A phenylalanine on one helix of the lactose-specific EIIA component of the Staphylococcaceae PTS system marked the binding site for an antibody Fv. Methionines and other nonpolar side chains lay around it, while a neighbouring helix offered a more highly charged surface.

Target sequence: MSNKEENMMIGFTIVAIAGDARREVMAALAAAKDNNFEQARQHIVEANDFITEAHKEQTQMLAKEAAGEASDISFIMVHGQDHLMTTMALRDAANYMIDLYEQLHDLKQQ

Starting Fv: VH: EVQLEESGGGLVTPGGSLRLSCAASGYTMSDNYMSWVRQTPEKRLEWVAFISDDGIRKSYPDTVKGRFTISRDDAKNTLYLQMSSLQSEDTAMYYCTRNERLFFDYWGRGTTLTVSS VL: QAVVTQESALTTSPGETVTLTCRSSTGAVLYHGLVNWVQEKPDHLFTGLIGAAFIRLAGVPVRFSGSLIGGKAALTITGAQTEDEAIYFCALVRSFKIVFGGGTKLTVL

Backbone model:
């Protein structure tokens, strides 16, 4: 397996794991919309676990670059970073959205 | 040359326990994810356990979750599958696999588990 | 929960091009499905062929190629040889869970 092929496999892996995290964030919002707030927050926990896994791949790539190992940056690696960064932003926003759904629910119970 | 050798299979009665081992050679096991995959008598492949290179991520299908535990000893280049509460449906040839991330590249020869009364 | 479906059997002849497909019950198979292709030859000899839908693994002949076409994963053997007679499995990966298809028996006559 060449270094380029290995780097492409890393990129595909990051995209997939970040996608898994994004699906959990969206499931959290769906649960909050249905007033299932504990379930929503559990989905965020799962999303954070997937984000952590994707970060490990990024950390490994940074360590190789810092050690002077040349690598060919592939489009899929850049795409993986896009997925990871946007998923993290969505996860952060989702925490506020879940709080808003819960406050809205509390108001309706008045 | 990458080689994976499973051992520890045998005949077990329902409800029993067994530990499978996989000796890895020809590479540094800590560089790779690893999996256990089984082939049923009906010739279907079923993934049964996955472990990441650092051992933190472990994953199982619902059919074995809570009964099977994957573990690794990177100092010995050895992968394990601890199986408990075995049922007849667990009868299969069990393969150790090396993963390049989430992709199966090398497979062992398999070890047979038969669960029968 | 996802069901991965493959042709149960295909027949080809030496020198022909044959394409095996892999479909998911949950929707189109895309690059983030991390498709694996695995070959089983007689005496339970398993060999990895393709990772990430496209990437040929080490030692795999160049006649094997992977692609995504029409919402399915595809394994193409260009110029099939008699030793390519085998069972071919695809696998999809999602959330660190792996689902294998039922396998395609390829006969080369």
């Amino acid at each position: 397996m060449s270094n380029k092929e290995e780097n492409m496999m890393i990129g595909f892996t990051i995209v997939a794991i970040a996608g898994d995290a994004r699906r959990e964030v969206m499931a959290a919002l769906a649960a909050a919309k249905d007033n299932n707030f504990e379930q929503a927050r559990q989905h965020i926990v799962e999303a954070n676990d997937f984000i952590t896994e994707a970060h490990k791949e990024q950390t490994q790539m940074l360590a190789k670059e810092a050690a002077g190992e040349a690598s060919d940056i592939s489009f899929i690696m850049v795409h993986g970073q896009d997925h990871l960064m946007t998923t993290m932003a969505l996860r952060d926003a989702a925490n506020y959205m879940i709080d808003l759904y819960e406050q809205l629910h509390d108001l309706k119970q008045q | 040359e990458v080689q994976l050798e499973e051992s520890g299979g045998g005949l077990v009665t329902p409800g029993g326990s067994l530990r499978l081992s996989c000796a890895a050679s020809g590479y540094t096991m800590s560089d790779n994810y690893m999996s256990w995959v089984r082939q049923t008598p009906e010739k279907r492949l079923e993934w049964v356990a996955f472990i990441s290179d650092d051992g933190i991520r472990k994953s199982y299908p619902d059919t074995v979750k809570g009964r099977f535990t994957i573990s690794r000893d990177d100092a010995k280049n050895t992968l394990y599958l601890q199986m408990s509460s075995l049922q007849s449906e667990d009868t299969a040839m069990y393969y150790c696999t090396r993963n390049e991330r989430l992709f199966f590249d090398y497979w062992g020869r398999g070890t047979t588990l038969t669960v029968s009364s | 929960q996802a069901v991965v479906t493959q042709e149960s059997a295909l027949t080809t002849s030496p020198g022909e091009t044959v394409t095996l497909t892999c479909r998911s019950s949950t929707g189109a198979v895309l690059y983030h499905g991390l498709v694996n292709w695995v070959q089983e030859k007689p005496d339970h000899l398993f060999t990895g062929l393709i990772g990430a839908a496209f990437i040929r693994l080490a030692g795999v002949p160049v006649r094997f190629s992977g692609s995504l076409i029409g919402g399915k994963a595809a394994l193409t053997i260009t110029g099939a040889q008699t030793e390519d007679e085998a069972i071919y499995f695809c696998a999809l990966v999602r959330s660190f869970k792996i689902v294998f298809g039922g396998g395609t028996k390829l006969t080369v006559l």

All structures were computer models, and every effect on binding was predicted from them rather than measured. Binder residues carry H: for the heavy chain or L: for the light chain, and target residues have no prefix. Numbering runs sequentially along each chain, not by an antibody scheme. Each variant was built on and compared with the reference, the best design so far, which was initially the starting Fv.

## Variant 1: neighbours in CDR-H3

The changes were H:L102->I, where leucine grazed T13, and H:F103->Y, where phenylalanine rested against M9. The pair was predicted to hurt binding and was dropped. Both new side chains kept the old contacts, but L:Y31 lost its hold on F12 and H79. That loss may have outweighed gains elsewhere, although neither change could be blamed alone.

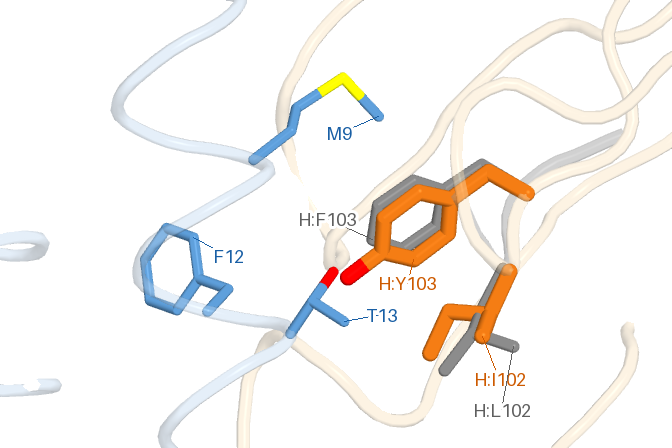
H:L102->I and H:F103->Y near M9, F12 and T13, with old side chains in gray, new ones in orange and target residues in blue. Each close-up shows one of several predicted models, with close polar atoms joined by dashes; a bond that most other predictions lack is treated as absent in the text.

## Variant 2: CDR-H2 and CDR-L1

H:I56->S replaced a residue with no lasting target contact, and L:Y31->I replaced a tyrosine that touched F12, V15 and H79 and hydrogen-bonded to H79. Predicted binding was on par with that of the reference, which stayed. Serine gained a hydrogen bond to K56, while isoleucine kept only F12. Gain and loss may have cancelled, or both may have mattered little.

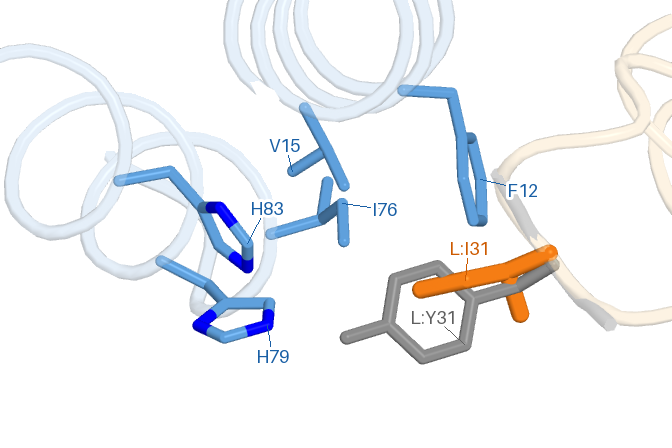
L:Y31->I beside target residues F12, V15 and H79.

## Variant 3: a serine in CDR-L3

L:S95->N altered a serine that lay against F50 and hydrogen-bonded to D20 through both backbone and side chain. Modelled binding worsened, so serine remained. Asparagine kept the backbone bond and touched D20 and F50, but the side-chain bond was gone. The longer amide probably gave up a well-placed hydroxyl without supplying a comparable interaction.

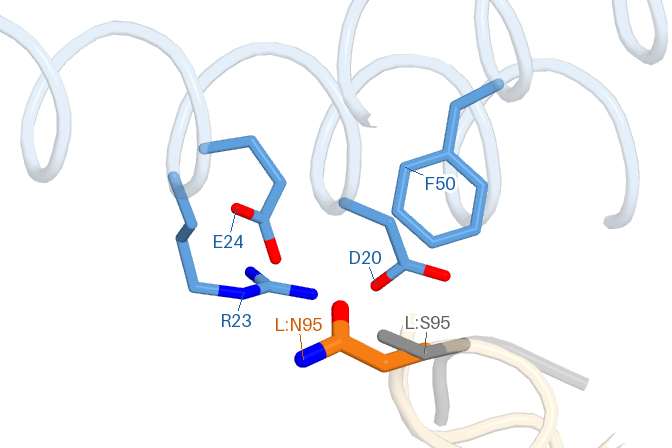
L:S95->N with D20, R23, E24 and F50.

## Variant 4: an isoleucine in CDR-H2

H:I56->Q put a polar side chain where isoleucine had made no steady contact. Computed binding was essentially unaltered, and the change was not kept. Glutamine only brushed K56, and elsewhere L:L57 met M9. The position seemed too peripheral to contribute much.

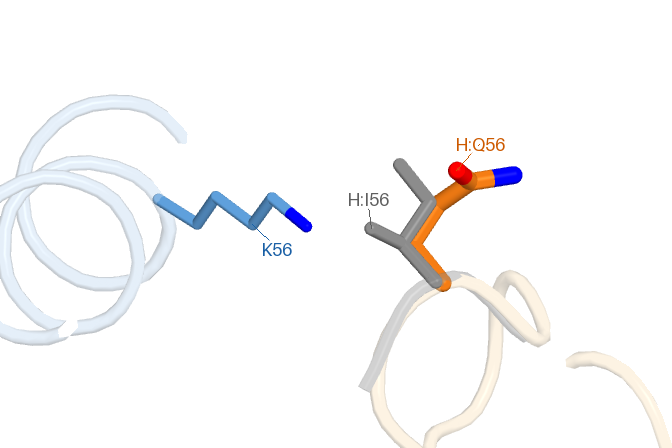
H:I56->Q next to target K56.

## Variant 5: an alanine in CDR-L2

L:A58->Y enlarged a residue that just reached M1. It made no appreciable difference to predicted binding, and alanine stayed. Tyrosine touched M1 no more firmly, which suggested that the added ring buried little target surface.

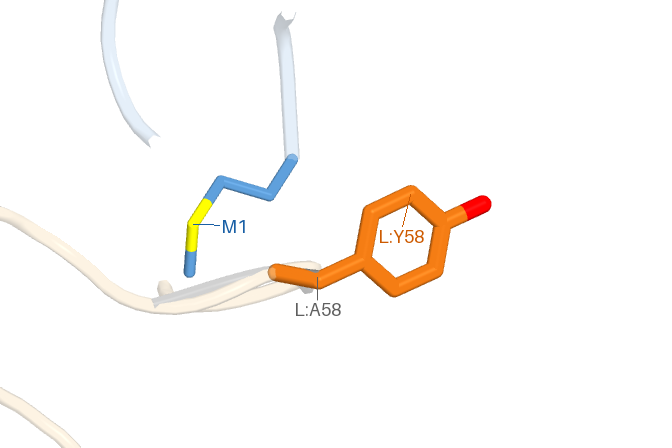
L:A58->Y near target M1.

## Variant 6: a glutamate in CDR-H3

H:E100->L replaced a glutamate that sat close to the similarly charged E6. Predicted binding was better than that of the reference, and this variant took its place. Leucine settled against M1 and M9. The change probably did two jobs, relieving repulsion between carboxylates and giving the flexible, nonpolar methionines a hydrophobic partner.

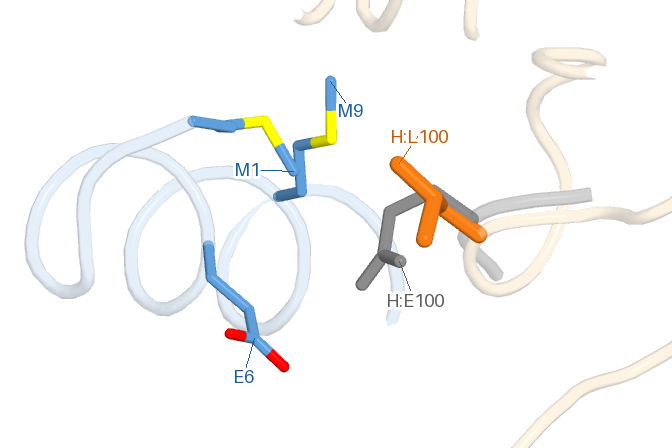
H:E100->L among M1, E6 and M9.

## Variant 7: a ring at H:100

H:L100->Y exchanged the leucine lying against M1 and M9 for an aromatic residue. Modelled binding held, and the reference kept leucine. Tyrosine preserved the methionine contacts, touched E6 and hydrogen-bonded to its backbone. The position evidently had room for a ring, but the new bond may only have repaid the cost of stripping water from the hydroxyl.

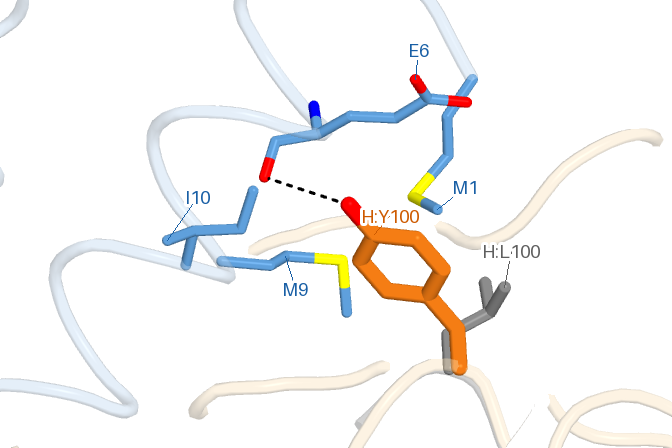
H:L100->Y with M1, E6, M9 and I10.

## Variant 8: CDR-H3, L1 and L2

H:R101->N removed an arginine salt-bridged to E57. With it came L:Y31->I, at the tyrosine contacting F12, V15 and H79, and L:L57->F, at a leucine touching M9. Computed binding was far weaker, and all three were discarded. Asparagine met T13 but not E57, isoleucine only skimmed F12, and phenylalanine still touched M9. Because L:Y31->I had been tolerated in variant 2, losing the long arginine was a plausible cause, though it was not isolated.

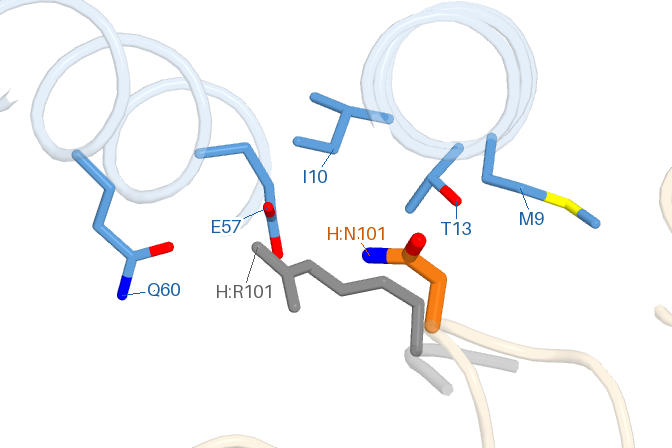
H:R101->N amid M9, I10, T13, E57 and Q60.

## Variant 9: CDR-H2, H3 and L1

H:D54->E lengthened the salt-bridge partner of K56, H:L100->A shortened the leucine on M1 and M9, and L:Y31->F removed the hydroxyl bonded to H79. The combination was predicted to hurt binding and was set aside. The salt bridge and the ring contacts survived, but the H79 hydrogen bond disappeared and alanine scarcely reached M9. Uncovering the methionines was a likely contributor.

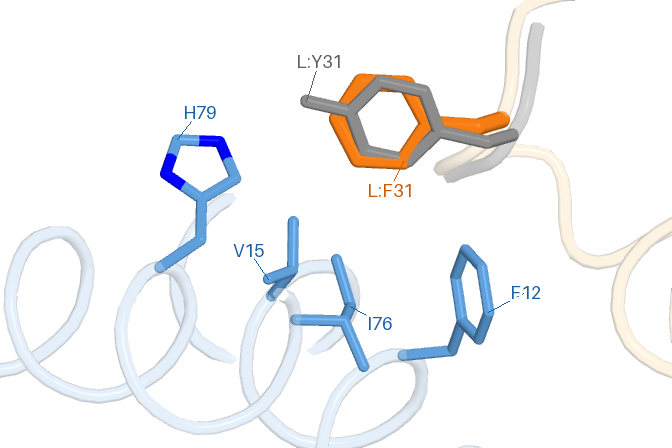
L:Y31->F beside F12, V15, I76 and H79.

## Variant 10: threonine at H:100

H:L100->T changed only the leucine that covered M1 and M9. Predicted binding was worse than that of the reference, so leucine was retained. Threonine, like alanine, made just a glancing contact with M9. Since it too was uncharged, the comparison suggested that leucine contributed through its reach and nonpolar surface, beyond simply avoiding repulsion from E6.

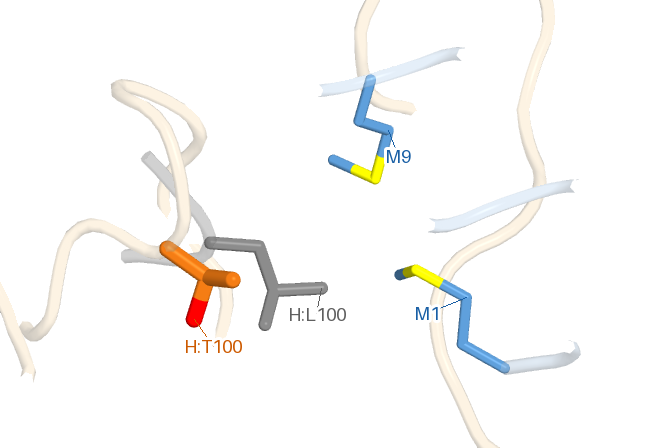
H:L100->T near M1 and M9.

## Variant 11: CDR-H2, L1 and L3

H:R57->K replaced an arginine that by then leaned on F50, L:L34->W a leucine against F12 and A16, and L:I98->W an isoleucine without a stable target contact. Modelled binding improved, and all three entered the reference. Lysine lay along E53, L:W34 grazed A16, and L:W98 did not engage the target. These contacts did not explain the gain well. It may have been indirect, since H:R101 now met M9 and I10 and H:L102 met T13, although other contacts were lost.

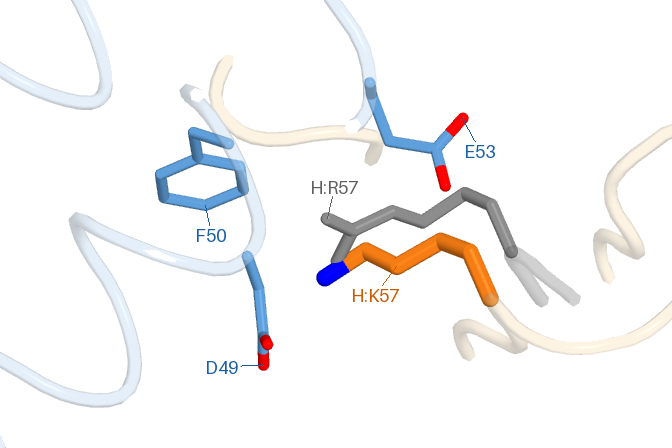
H:R57->K with D49, F50 and E53.

## Variant 12: CDR-H1, L1 and L3

H:Y33->N replaced a tyrosine hydrogen-bonded to E53, L:H32->W a histidine against F12, and L:R94->F an arginine near the positive R23. Computed binding was weaker, and none was kept. Asparagine fell out of contact, tryptophan stayed on F12, and phenylalanine brushed D20. Losing the polar contact at H:33 may have cost more than was recovered from relieved repulsion and a new salt bridge between H:K57 and D49.

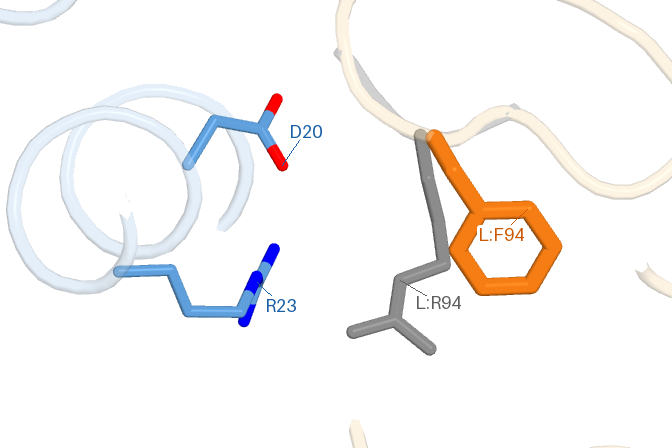
L:R94->F near D20 and R23.

## Variant 13: proline in CDR-L1

L:W34->P replaced a tryptophan in only light contact with A16. It left predicted binding about the same, and tryptophan remained. Proline sat against A16, while contacts elsewhere were both gained and lost. Tolerance of such different residues suggested that the tryptophan ring was not essential to the gain in variant 11.

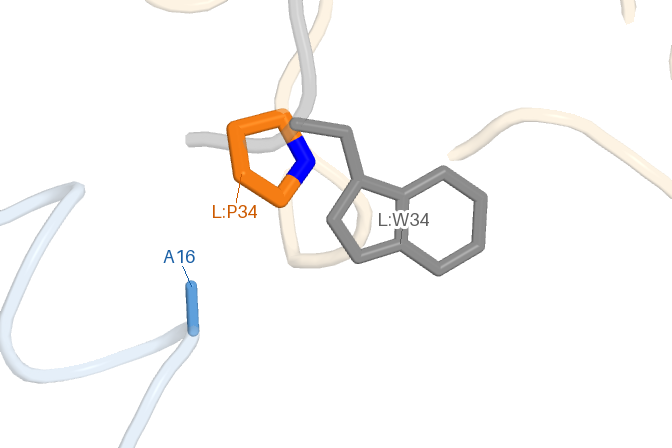
L:W34->P beside target A16.

## Variant 14: an isoleucine in CDR-L2

L:I55->H altered an isoleucine nestled among M1, E5, M8 and M9. Predicted binding was far worse than that of the reference, and the change was rejected. Histidine kept M1 and M9 but lost E5 and M8, and H:R101 also parted from M9. A flat, polar ring probably fitted this methionine-rich surface much less well than a branched hydrocarbon.

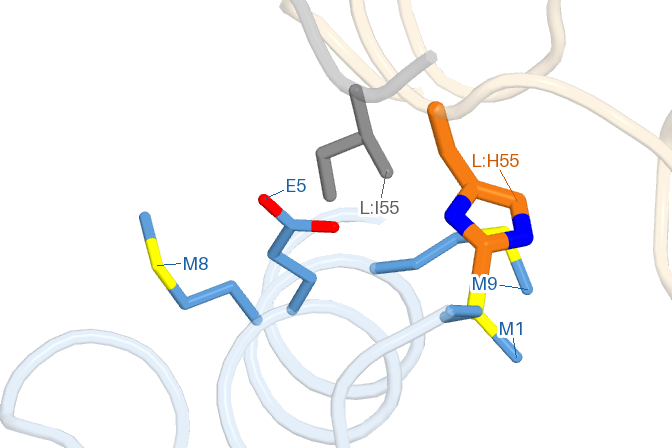
L:I55->H among M1, E5, M8 and M9.

## Variant 15: a phenylalanine in CDR-L2

L:F54->I replaced a ring that contacted M8 and F12. Modelled binding improved, making this the new reference. Isoleucine touched only F12, so added local contact was not the explanation. Across the interface, H:K57 met F50, and H:D53 regained a salt bridge to K56 while nearing the like-charged E53. The smaller side chain may have let the Fv seat itself differently.

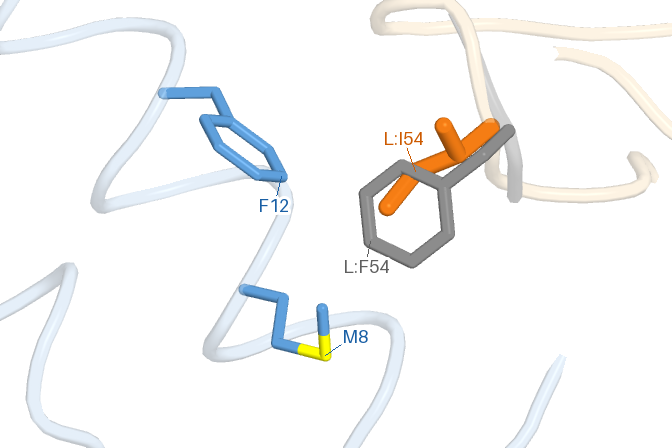
L:F54->I next to M8 and F12.

## Variant 16: two lysines

H:Y33->K replaced the tyrosine bonded to E53, and L:S95->K the serine that touched F50 and made a backbone hydrogen bond with D20. Computed binding was tighter, and both were carried forward. H:K33 formed a salt bridge with E57. L:K95 kept the serine's contacts, lay along D20 and paired with E24, an interaction unavailable to the neutral asparagine of variant 3. Salt bridges also appeared from H:K57 to D49 and from H:R101 to E6. Matching the acidic surface probably drove the gain, but neither lysine was tested alone.

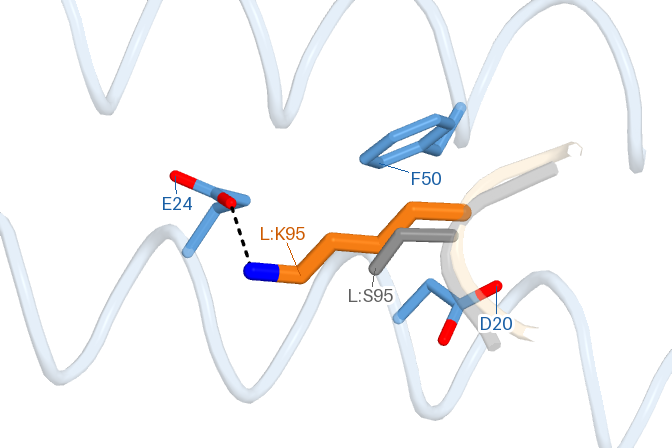
L:S95->K with D20, E24 and F50.

## Variant 17: CDR-H2 and H3

H:I56->V trimmed a residue that grazed K56. H:R101->F replaced an arginine that paired with E6 and E57, hydrogen-bonded to Q60 and lay across M9, I10 and T13. Together they did not appreciably change predicted binding, and the reference stood. Valine still grazed K56, while phenylalanine contacted E6, M9, I10, T13 and E57. Broad packing may have compensated for the lost salt bridges, as the small asparagine of variant 8 presumably could not.

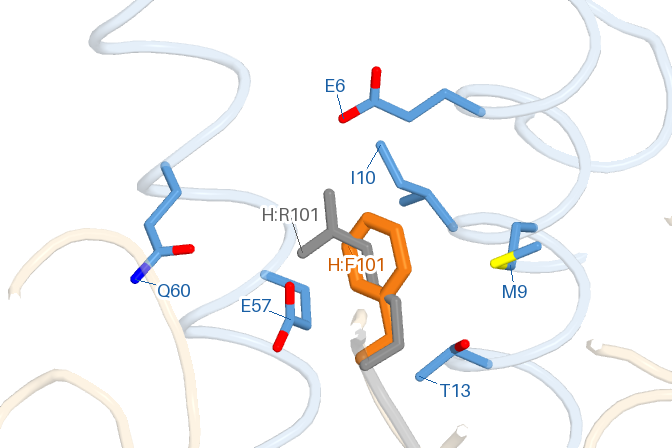
H:R101->F amid E6, M9, I10, T13, E57 and Q60.

## Variant 18: CDR-H2 and L3

H:D54->N neutralized the partner of K56, L:K95->R exchanged the lysine paired with E24, and L:F96->V shrank a residue spanning I17, F50 and E53. Predicted binding was far worse than that of the reference, and none was adopted. Arginine reproduced the lysine's contacts, but asparagine hardly reached K56 and valine kept only F50. H:K33 also lost its bridge to E57. The missing charge and ring were the likelier causes, though their shares could not be separated.

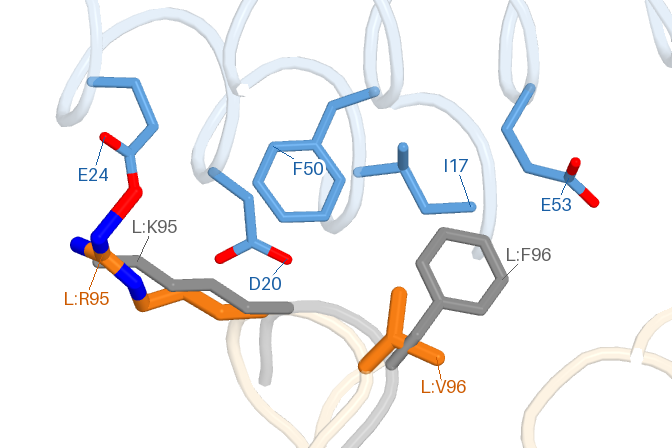
L:K95->R and L:F96->V with I17, D20, E24, F50 and E53.

## What the target favored

The best design was variant 16, with a confidently modelled interface and far better predicted binding than the starting Fv. It carried H:Y33->K, H:R57->K, H:E100->L, L:L34->W, L:F54->I, L:S95->K and L:I98->W.

Final Fv: VH: EVQLEESGGGLVTPGGSLRLSCAASGYTMSDNKMSWVRQTPEKRLEWVAFISDDGIKKSYPDTVKGRFTISRDDAKNTLYLQMSSLQSEDTAMYYCTRNLRLFFDYWGRGTTLTVSS VL: QAVVTQESALTTSPGETVTLTCRSSTGAVLYHGWVNWVQEKPDHLFTGLIGAAIIRLAGVPVRFSGSLIGGKAALTITGAQTEDEAIYFCALVRKFKWVFGGGTKLTVL

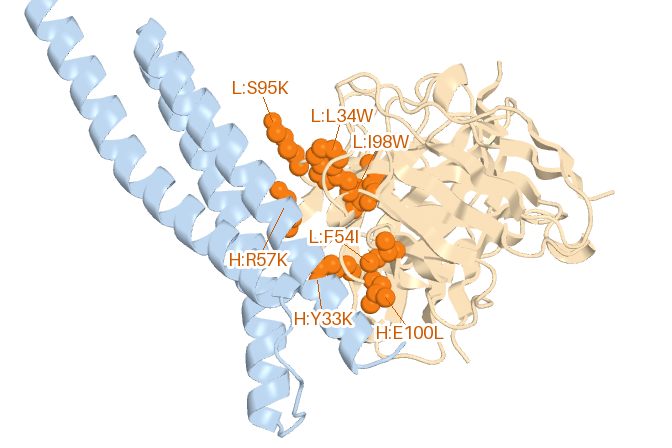
The whole final complex, with the target in pale blue, the binder in pale orange and side chains that differ from the start as orange spheres.

The predictions most clearly favored nonpolar cover for M1, M8, M9 and F12. Single changes supported isoleucine over histidine at L:55, isoleucine over phenylalanine at L:54, and a sizeable uncharged residue, leucine or tyrosine, at H:100.

Combined changes gave less direct evidence for the rest. They favored a large side chain at H:101, either arginine or phenylalanine, and an aromatic ring at L:96 against I17 and F50. Around these, the models preferred complementary charges: lysines at H:33, H:57 and L:95 facing E57, D49 and E24, and an acid at H:54 facing K56.

The predictions argued against an acid or a short side chain at H:100, a polar ring at L:55 and asparagine at L:95. More tentatively, they discouraged shrinking H:101 or L:96 and neutralizing H:54. Changes at H:56, L:34 and L:58 made little predicted difference when tried alone.